Biochemist: The target is a bacterial ferric uptake regulation protein, and the binder is a 69-residue minibinder.

Target sequence: MKFTLNPVEFFRILRLPVNLKAHFLGKEEKTFIEFLRRTGQKVTRARCLVLEEVYRHHDHFDAEALYQRLEKRRAGVSRATVYRTLSLLDRSGLVRKMDLGEARSLYEHVLGHPHHDHLICVSCGRIFEFEHPGIEEIQNQICAQHGFEMHSHTQQIFGRCRDCRAGRSPAETS

Starting binder: MKLEFEEIDDEDAQPGERIHQSELDLPDRTILIWLAVNAEGELTVSVLVLDKDGDAVEFENVPVGKVLQ

Co-folded model of the target and the binder:
């Protein structure tokens, strides 16, 4: 069924912004929408909601935690749609599934983010980002010494965070 | 100028959800508008703005509430 509305009245009655903001979306969001259109995928409201949540303010995210946040906000997005949209984001090259063994479906952003090294707590799964220019200098030196052309690199340090270490030694705190 | 809403078969719609879409093509932008009514009768309005190159520049999602009267 089709119907027609006056746009000025529509936005005014619903209290929607008549003068929509320009440039609220980042380059990554623009790239994803272009990817959907270029590959014949539909631009749906649900995919836009997932995309917004992905880029809300995280460098990496757990797929199930992302779904729970959308469900808590009552966004009306199914678990299947979340995983389908993350698959599309991975195909677009905008996110990368992190290979942390048999853990949850963890993803990190690829484009537009500075490289960060990770401390990974093997007990609770928390990820702490760090950055030190001296580390990258050493990596470059090692590559030069071996005549190696570096295309990419990651550094992950696995251990136990402060909170988990305290939990393993209850006699030390209370 | 008129907003024409058409019910769509949205592959990402939840069971019982009905979605109407309007596309407004302007010289310098395209505006996609979704009216989504869930199985409980709650309306949400979503708006996506694309610039002339097809790049998304804004997205808004506004829960309106129960469809009344």
């Amino acid at each position: 069924m089709k119907f027609t509305l006056n746009p000025v009245e529509f936005f005014r009655i619903l209290r929607l912004p008549v003068n929509l903001k320009a440039h609220f979306l980042g380059k990554e969001e623009k790239t994803f929408i272009e990817f959907l259109r270029r590959t014949g995928q539909k631009v749906t409201r649900a995919r836009c909601l997932v995309l917004e949540e992905v880029y809300r303010h995280h460098d990496h995210f757990d797929a199930e935690a992302l779904y729970q946040r959308l469900e808590k906000r009552r966004a009306g997005v199914s678990r299947a749609t979340v995983y389908r949209t993350l698959s599309l984001l991975d195909r677009s090259g905008l996110v990368r599934k992190m290979d942390l063994g048999e853990a949850r479906s963890l993803y990190e952003h690829v484009l537009g983010h500075p490289h960060h090294d990770h401390l990974i707590c093997v007990s609770c799964g928390r990820i702490f980002e760090f950055e030190h220019p001296g580390i990258e200098e050493i990596q470059n030196q090692i590559c030069a010494q071996h005549g190696f052309e570096m295309h990419s690199h990651t550094q992950q340090i696995f251990g136990r965070c402060r909170d988990c270490r305290a939990g393993r030694s209850p006699a030390e705190t209370s | 100028m008129k907003l024409e809403f058409e019910e769509i078969d949205d592959e990402d719609a939840q069971p019982g959800e009905r979605i109407h879409q309007s596309e407004l093509d302007l010289p310098d932008r395209t505006i996609l508008i979704w009216l989504a009514v869930n199985a409980e009768g709650e309306l949400t309005v979503s708006v996506l703005v694309l610039d002339k190159d097809g790049d998304a520049v804004e997205f808004e999602n506004v829960p309106v509430g129960k469809v009344l009267q």

Where is the site?

Structural biologist: It spans the target's N-terminal strand, the loop at L20 to L25, the stretch from V43 to E52, the region from G76 to R84, and nearby helices. All structures and binding effects here are model predictions, and experiments might disagree.

Biochemist: Binder A56, in a loop, rests on target I33. Does the A56→Y variant bind more or less avidly than the parent sequence, our best design so far?

Structural biologist: About equally, by prediction, so the parent stays. The tyrosine lies against target L25 and E29 instead, apparently trading one contact for others.

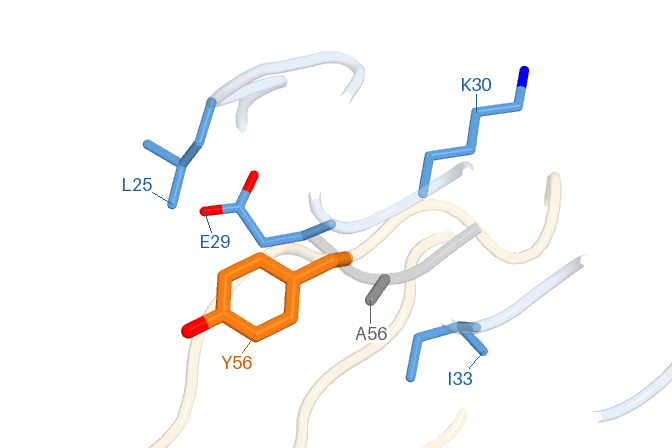
A56→Y near target L25, E29, K30 and I33, with the old side chain gray, the new one orange and target residues blue. Here and below, any dashes link polar atoms that lie close in one sampled model; the discussion ignores those that don't recur across predictions.

Biochemist: Binder A36, on the third strand, sits against target R45. Where does A36→L stand relative to the parent?

Structural biologist: Far behind in predicted binding, with no reliable placement on the target. There is probably too little room for leucine beside that arginine.

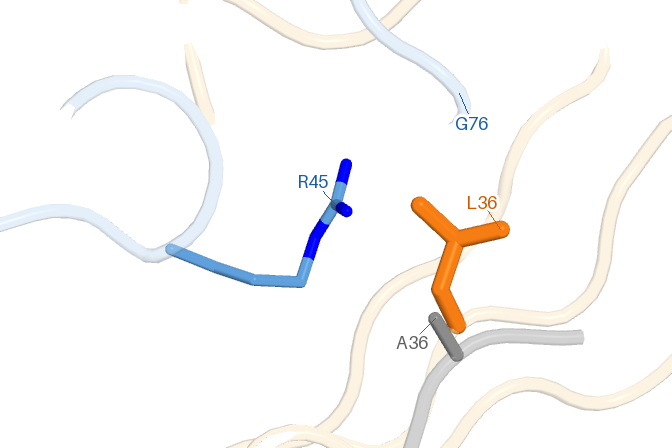
A36→L with target R45 and G76.

Biochemist: Binder F59, on the fifth strand, nestles among target F24, C48, L49 and E52. What happens to affinity with F59→Y?

Structural biologist: Predicted affinity falls sharply, and the binding mode becomes uncertain. Only a hydroxyl is added, so this largely nonpolar pocket may lack the space or a hydrogen-bond partner for it.

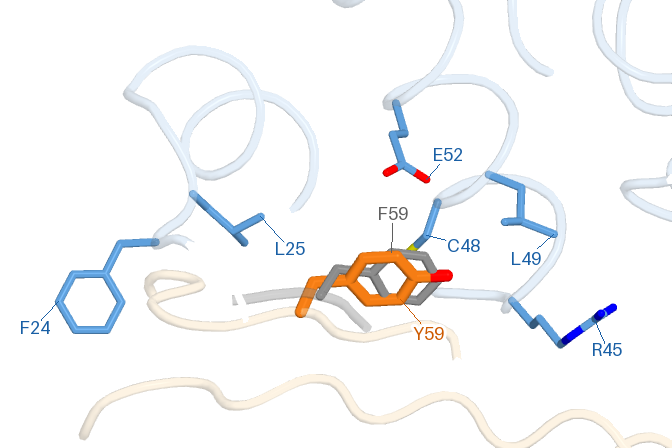
F59→Y with target F24, C48, L49 and E52.

Biochemist: Binder A36 touches target R45, while binder N61 hydrogen-bonds to that arginine and contacts target L49. Is A36→Q + N61→Q a gain-of-affinity pair?

Structural biologist: No, it greatly reduces computed affinity and leaves no dependable pose. Both side chains lengthen and could crowd the arginine, but their effects cannot be separated.

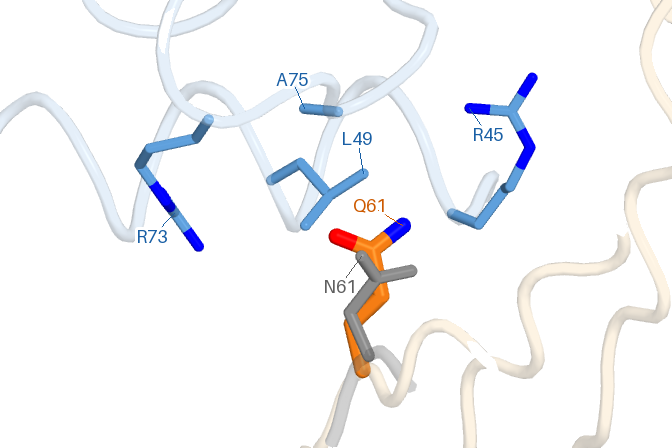
N61→Q with target R45, L49, R73 and A75.

Biochemist: In a binder loop, Q14 lies on target G76 and S78, and E17 forms a salt bridge with target R45. Does Q14→A + E17→R make the binder stick better?

Structural biologist: No, predicted binding is worse, and the docking is uncertain. Alanine offers less surface, and the charge reversal would set arginine against arginine; either could contribute.

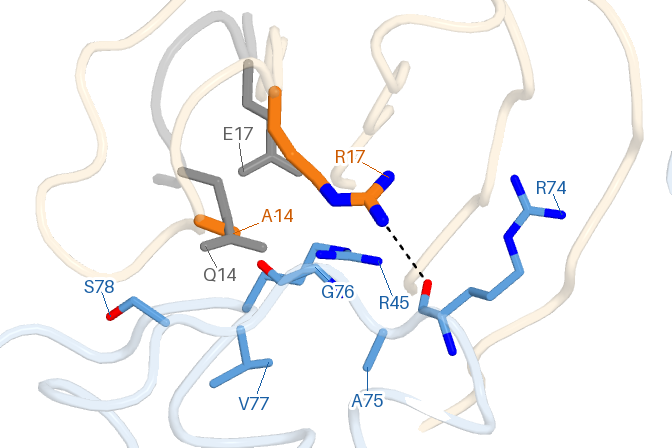
Q14→A + E17→R with target R45, G76 and S78.

Biochemist: On the first strand, binder F5 makes a backbone hydrogen bond to target F3 and packs against target F3, L5 and F10. Binder E6 touches target K2, and A36 touches target R45. Does F5→V + E6→F + A36→Q bind more or less avidly?

Structural biologist: Much less avidly in the prediction, without a trustworthy pose. Losing the ring at position 5 could matter, though enlarging position 36 is again a suspect.

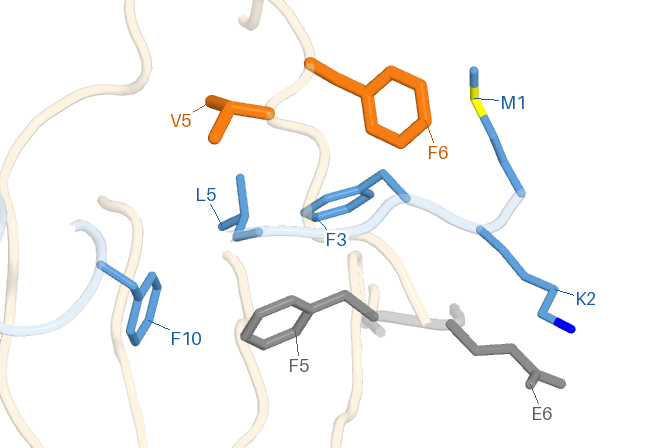
F5→V + E6→F laid onto the parent's pose, with target K2, F3, L5 and F10.

Biochemist: Binder F5 meets target F3, L5 and F10, Q14 meets target G76 and S78, and E60, on the fifth strand, has no stable contact. Where does F5→Y + Q14→M + E60→M stand?

Structural biologist: Ahead in predicted binding, so it becomes the parent sequence. Binder M14 adds target V77 to that position's contacts, and M60 grazes target A22. Binder Y5 keeps only the packing on target F3, and the first strand loses several contacts. Extra nonpolar contact from the methionines may outweigh that, but no substitution can be credited alone.

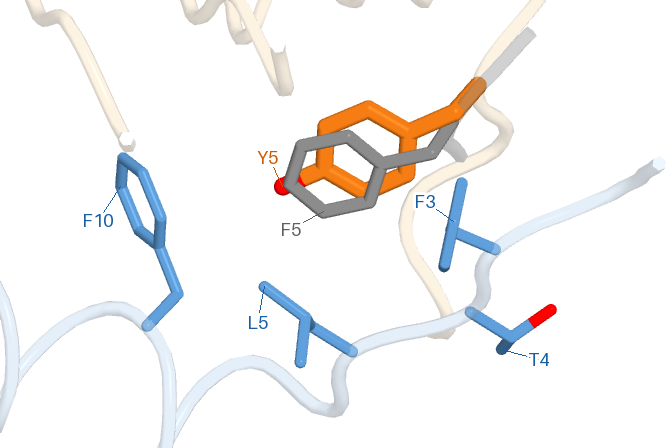
F5→Y with target F3, T4, L5 and F10.

Biochemist: Binder E7 brushes target M1, E17 pairs with target R45, and L50, on the fourth strand, grazes target R37. What does E7→Q + E17→L + L50→A do to affinity?

Structural biologist: Modelled affinity falls steeply, and no convincing complex emerges. The salt bridge is the most substantial contact removed, making it my suspect, though the other changes could contribute.

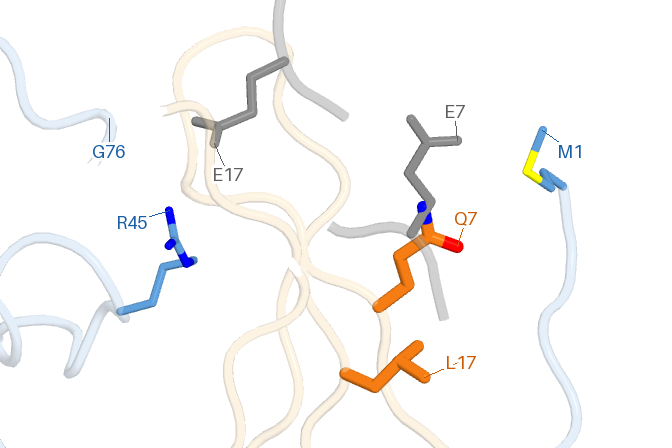
E7→Q + E17→L laid onto the parent's pose, with target M1, R45 and G76.

Biochemist: Binder L35, on the third strand, touches target F3. Binder F59 now packs against target C48 and L49, with a backbone hydrogen bond to target H23. Is L35→N + F59→N a gain-of-affinity pair?

Structural biologist: No, predicted affinity is far lower, and the pose is unresolved. Small polar amides are probably poor replacements against these nonpolar surfaces.

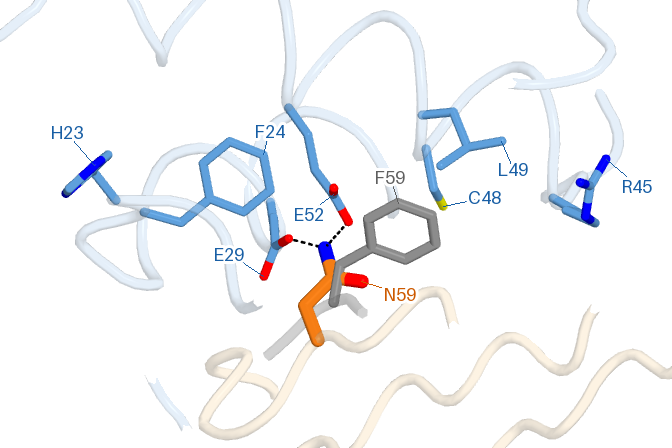
F59→N with target H23, F24, C48 and L49.

Biochemist: Binder H20, on the second strand, touches target M1 and hydrogen-bonds to its backbone. Binder W34 covers target V43, T44 and R45, with A36 also against that arginine. Does H20→V + W34→E + A36→D stick better?

Structural biologist: No, computed binding is far worse, with no credible placement. Acids near an arginine might seem attractive, but the variant gives up a broad aromatic surface and a hydrogen-bonding side chain while enlarging position 36.

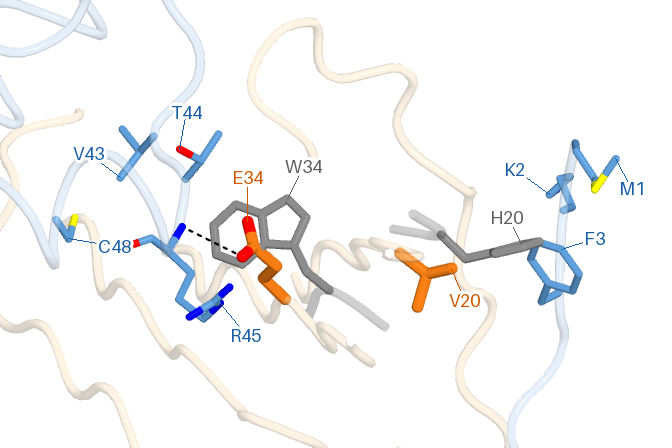
H20→V + W34→E with target M1, V43, T44 and R45.

Biochemist: On the fifth strand, binder E58 only skims target A22 through L25, and V62 has no persistent contact. Is E58→A + V62→A a more or less avid binder?

Structural biologist: More avid, by prediction, and it is the new parent sequence. Binder A58 settles on target F24 and A62 on target L20, although binder N61 loses its hydrogen bond to target R45. Smaller side chains may let this strand fit more closely.

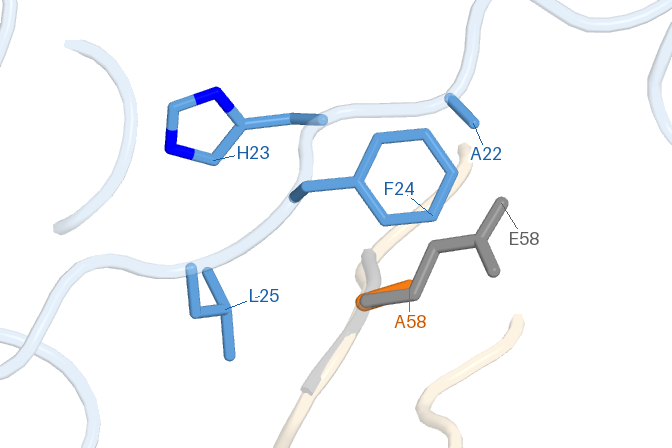
E58→A with target A22, H23, F24 and L25.

Biochemist: Binder E4 forms a salt bridge with target K2, and Y5 lies against target F3 and L5. Where does E4→Q + Y5→Q stand?

Structural biologist: Behind the parent in predicted binding. Binder Q4 merely brushes target F3, and Q5 has no lasting contact. Losing the charge pair and the ring together probably loosens the first strand.

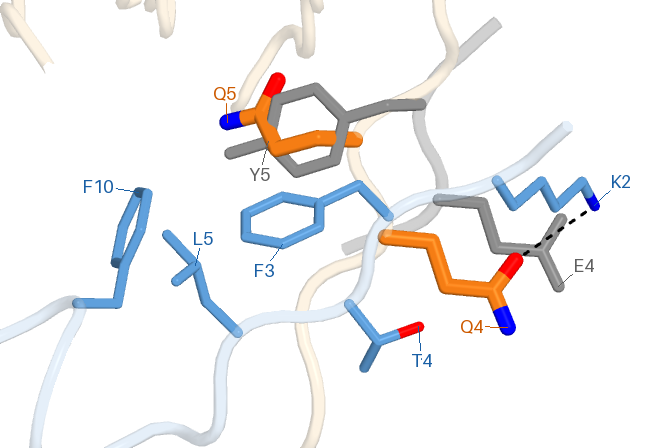
E4→Q + Y5→Q with target K2, F3 and L5.

Biochemist: Binder A56 rests on target I33, and F59 on target C48 and L49. What happens to affinity with A56→E + F59→R?

Structural biologist: Predicted affinity falls. The binder shifts, with R59 forming salt bridges to target E29 and E52 and binder E56 grazing target H23 and G26. The backbone hydrogen bonds from binder position 59 to target H23 and binder V57 to target L25 disappear. New charge pairs apparently cannot replace the lost packing and backbone pairing.

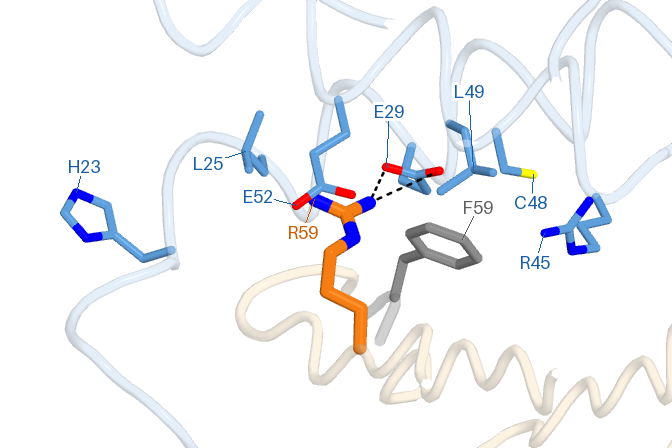
F59→R with target E29, C48, L49 and E52.

Biochemist: Binder M14 spans target G76, V77 and S78, and S46, on the fourth strand, hydrogen-bonds to target R45. Is M14→L + S46→A a gain-of-affinity pair?

Structural biologist: No, it cuts modelled affinity heavily. Binder L14 misses target V77, and A46 touches target R45 without the hydrogen bond. Methionine's reach, serine's hydroxyl or both may matter.

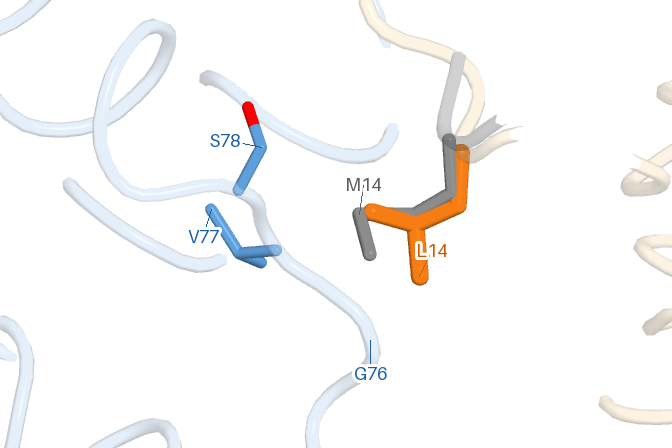
M14→L with target G76, V77 and S78.

Biochemist: Binder I31, on the third strand, makes no consistent target contact. Does I31→F make the binder stick better?

Structural biologist: Yes, predicted binding improves, and this becomes the parent sequence. The phenylalanine has no consistent contact either, though binder N61 regains its hydrogen bond to target R45. Its own contacts don't explain the gain, which may be indirect.

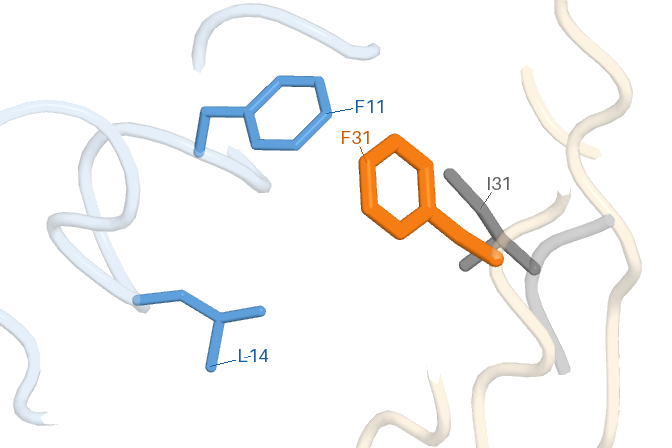
I31→F with target F11 and L14.

Biochemist: In the binder loop, D10 touches target T44. Binder D12 hydrogen-bonds to target T44 and T81, touches target A46, and forms salt bridges with target R47 and R84. Does D10→S + D12→A bind more or less avidly?

Structural biologist: Far less avidly, as computed. Binder S10 loses its contact, and A12 only skims target T81 and R84. Dismantling the polar network at position 12 is the likeliest cause, though it is not isolated.

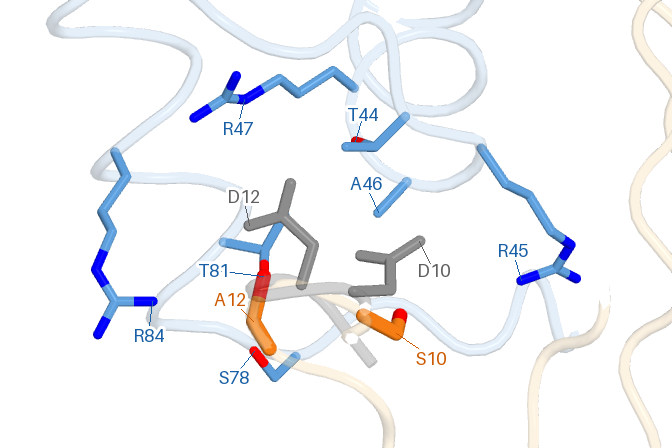
D10→S + D12→A with target T44, R47, T81 and R84.

Biochemist: Binder F31 has no regular partner on the target. Where does F31→M stand?

Structural biologist: Roughly level in predicted binding, so the parent stays. Methionine also lacks a steady contact, and the comparable result suggests that a ring is not essential here.

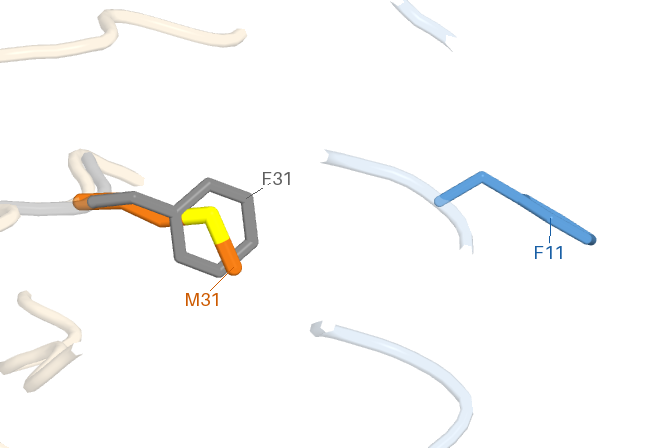
F31→M with target F11.

Biochemist: Which design is best overall?

Structural biologist: The one carrying F5→Y + Q14→M + I31→F + E58→A + E60→M + V62→A. It is predicted to bind far better than the start, with a confidently modelled interface.

Final binder: MKLEYEEIDDEDAMPGERIHQSELDLPDRTFLIWLAVNAEGELTVSVLVLDKDGDAVAFMNAPVGKVLQ

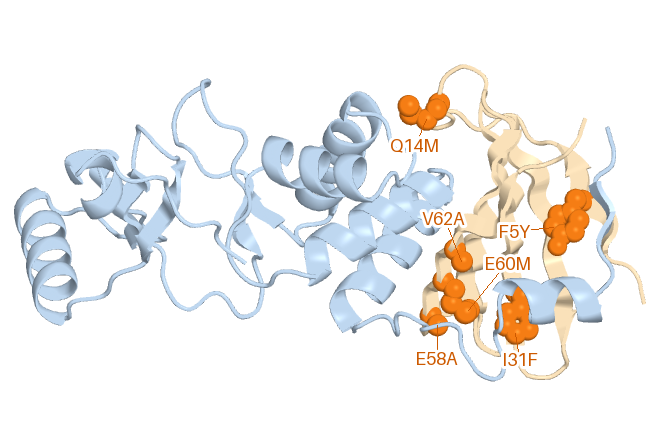
The final complex, with the target pale blue, the binder pale orange and side chains that differ from the start as orange spheres.

Biochemist: What does this target want from a binder?

Structural biologist: The predictions favor acids facing its basic residues: binder D12 at target R47 and R84, E17 at target R45, and E4 at target K2. Around target R45, they also favor binder W34's broad ring, a small A36, and hydrogen bonds from S46 and N61.

Nonpolar contact comes from an aromatic at binder position 5 and leucine at 35 against target F3, methionine at 14 across target G76 to S78, and phenylalanine at 59 on target C48 and L49. The fifth strand pairs with the target backbone and does well with alanines at 58 and 62 and methionine at 60. Binder position 31 accepts phenylalanine or methionine.

Many of these preferences are inferred from combined substitutions. The predictions argue against enlarging binder position 36, putting polar groups at 59, even a single hydroxyl, and removing the acids that pair with the target's arginines.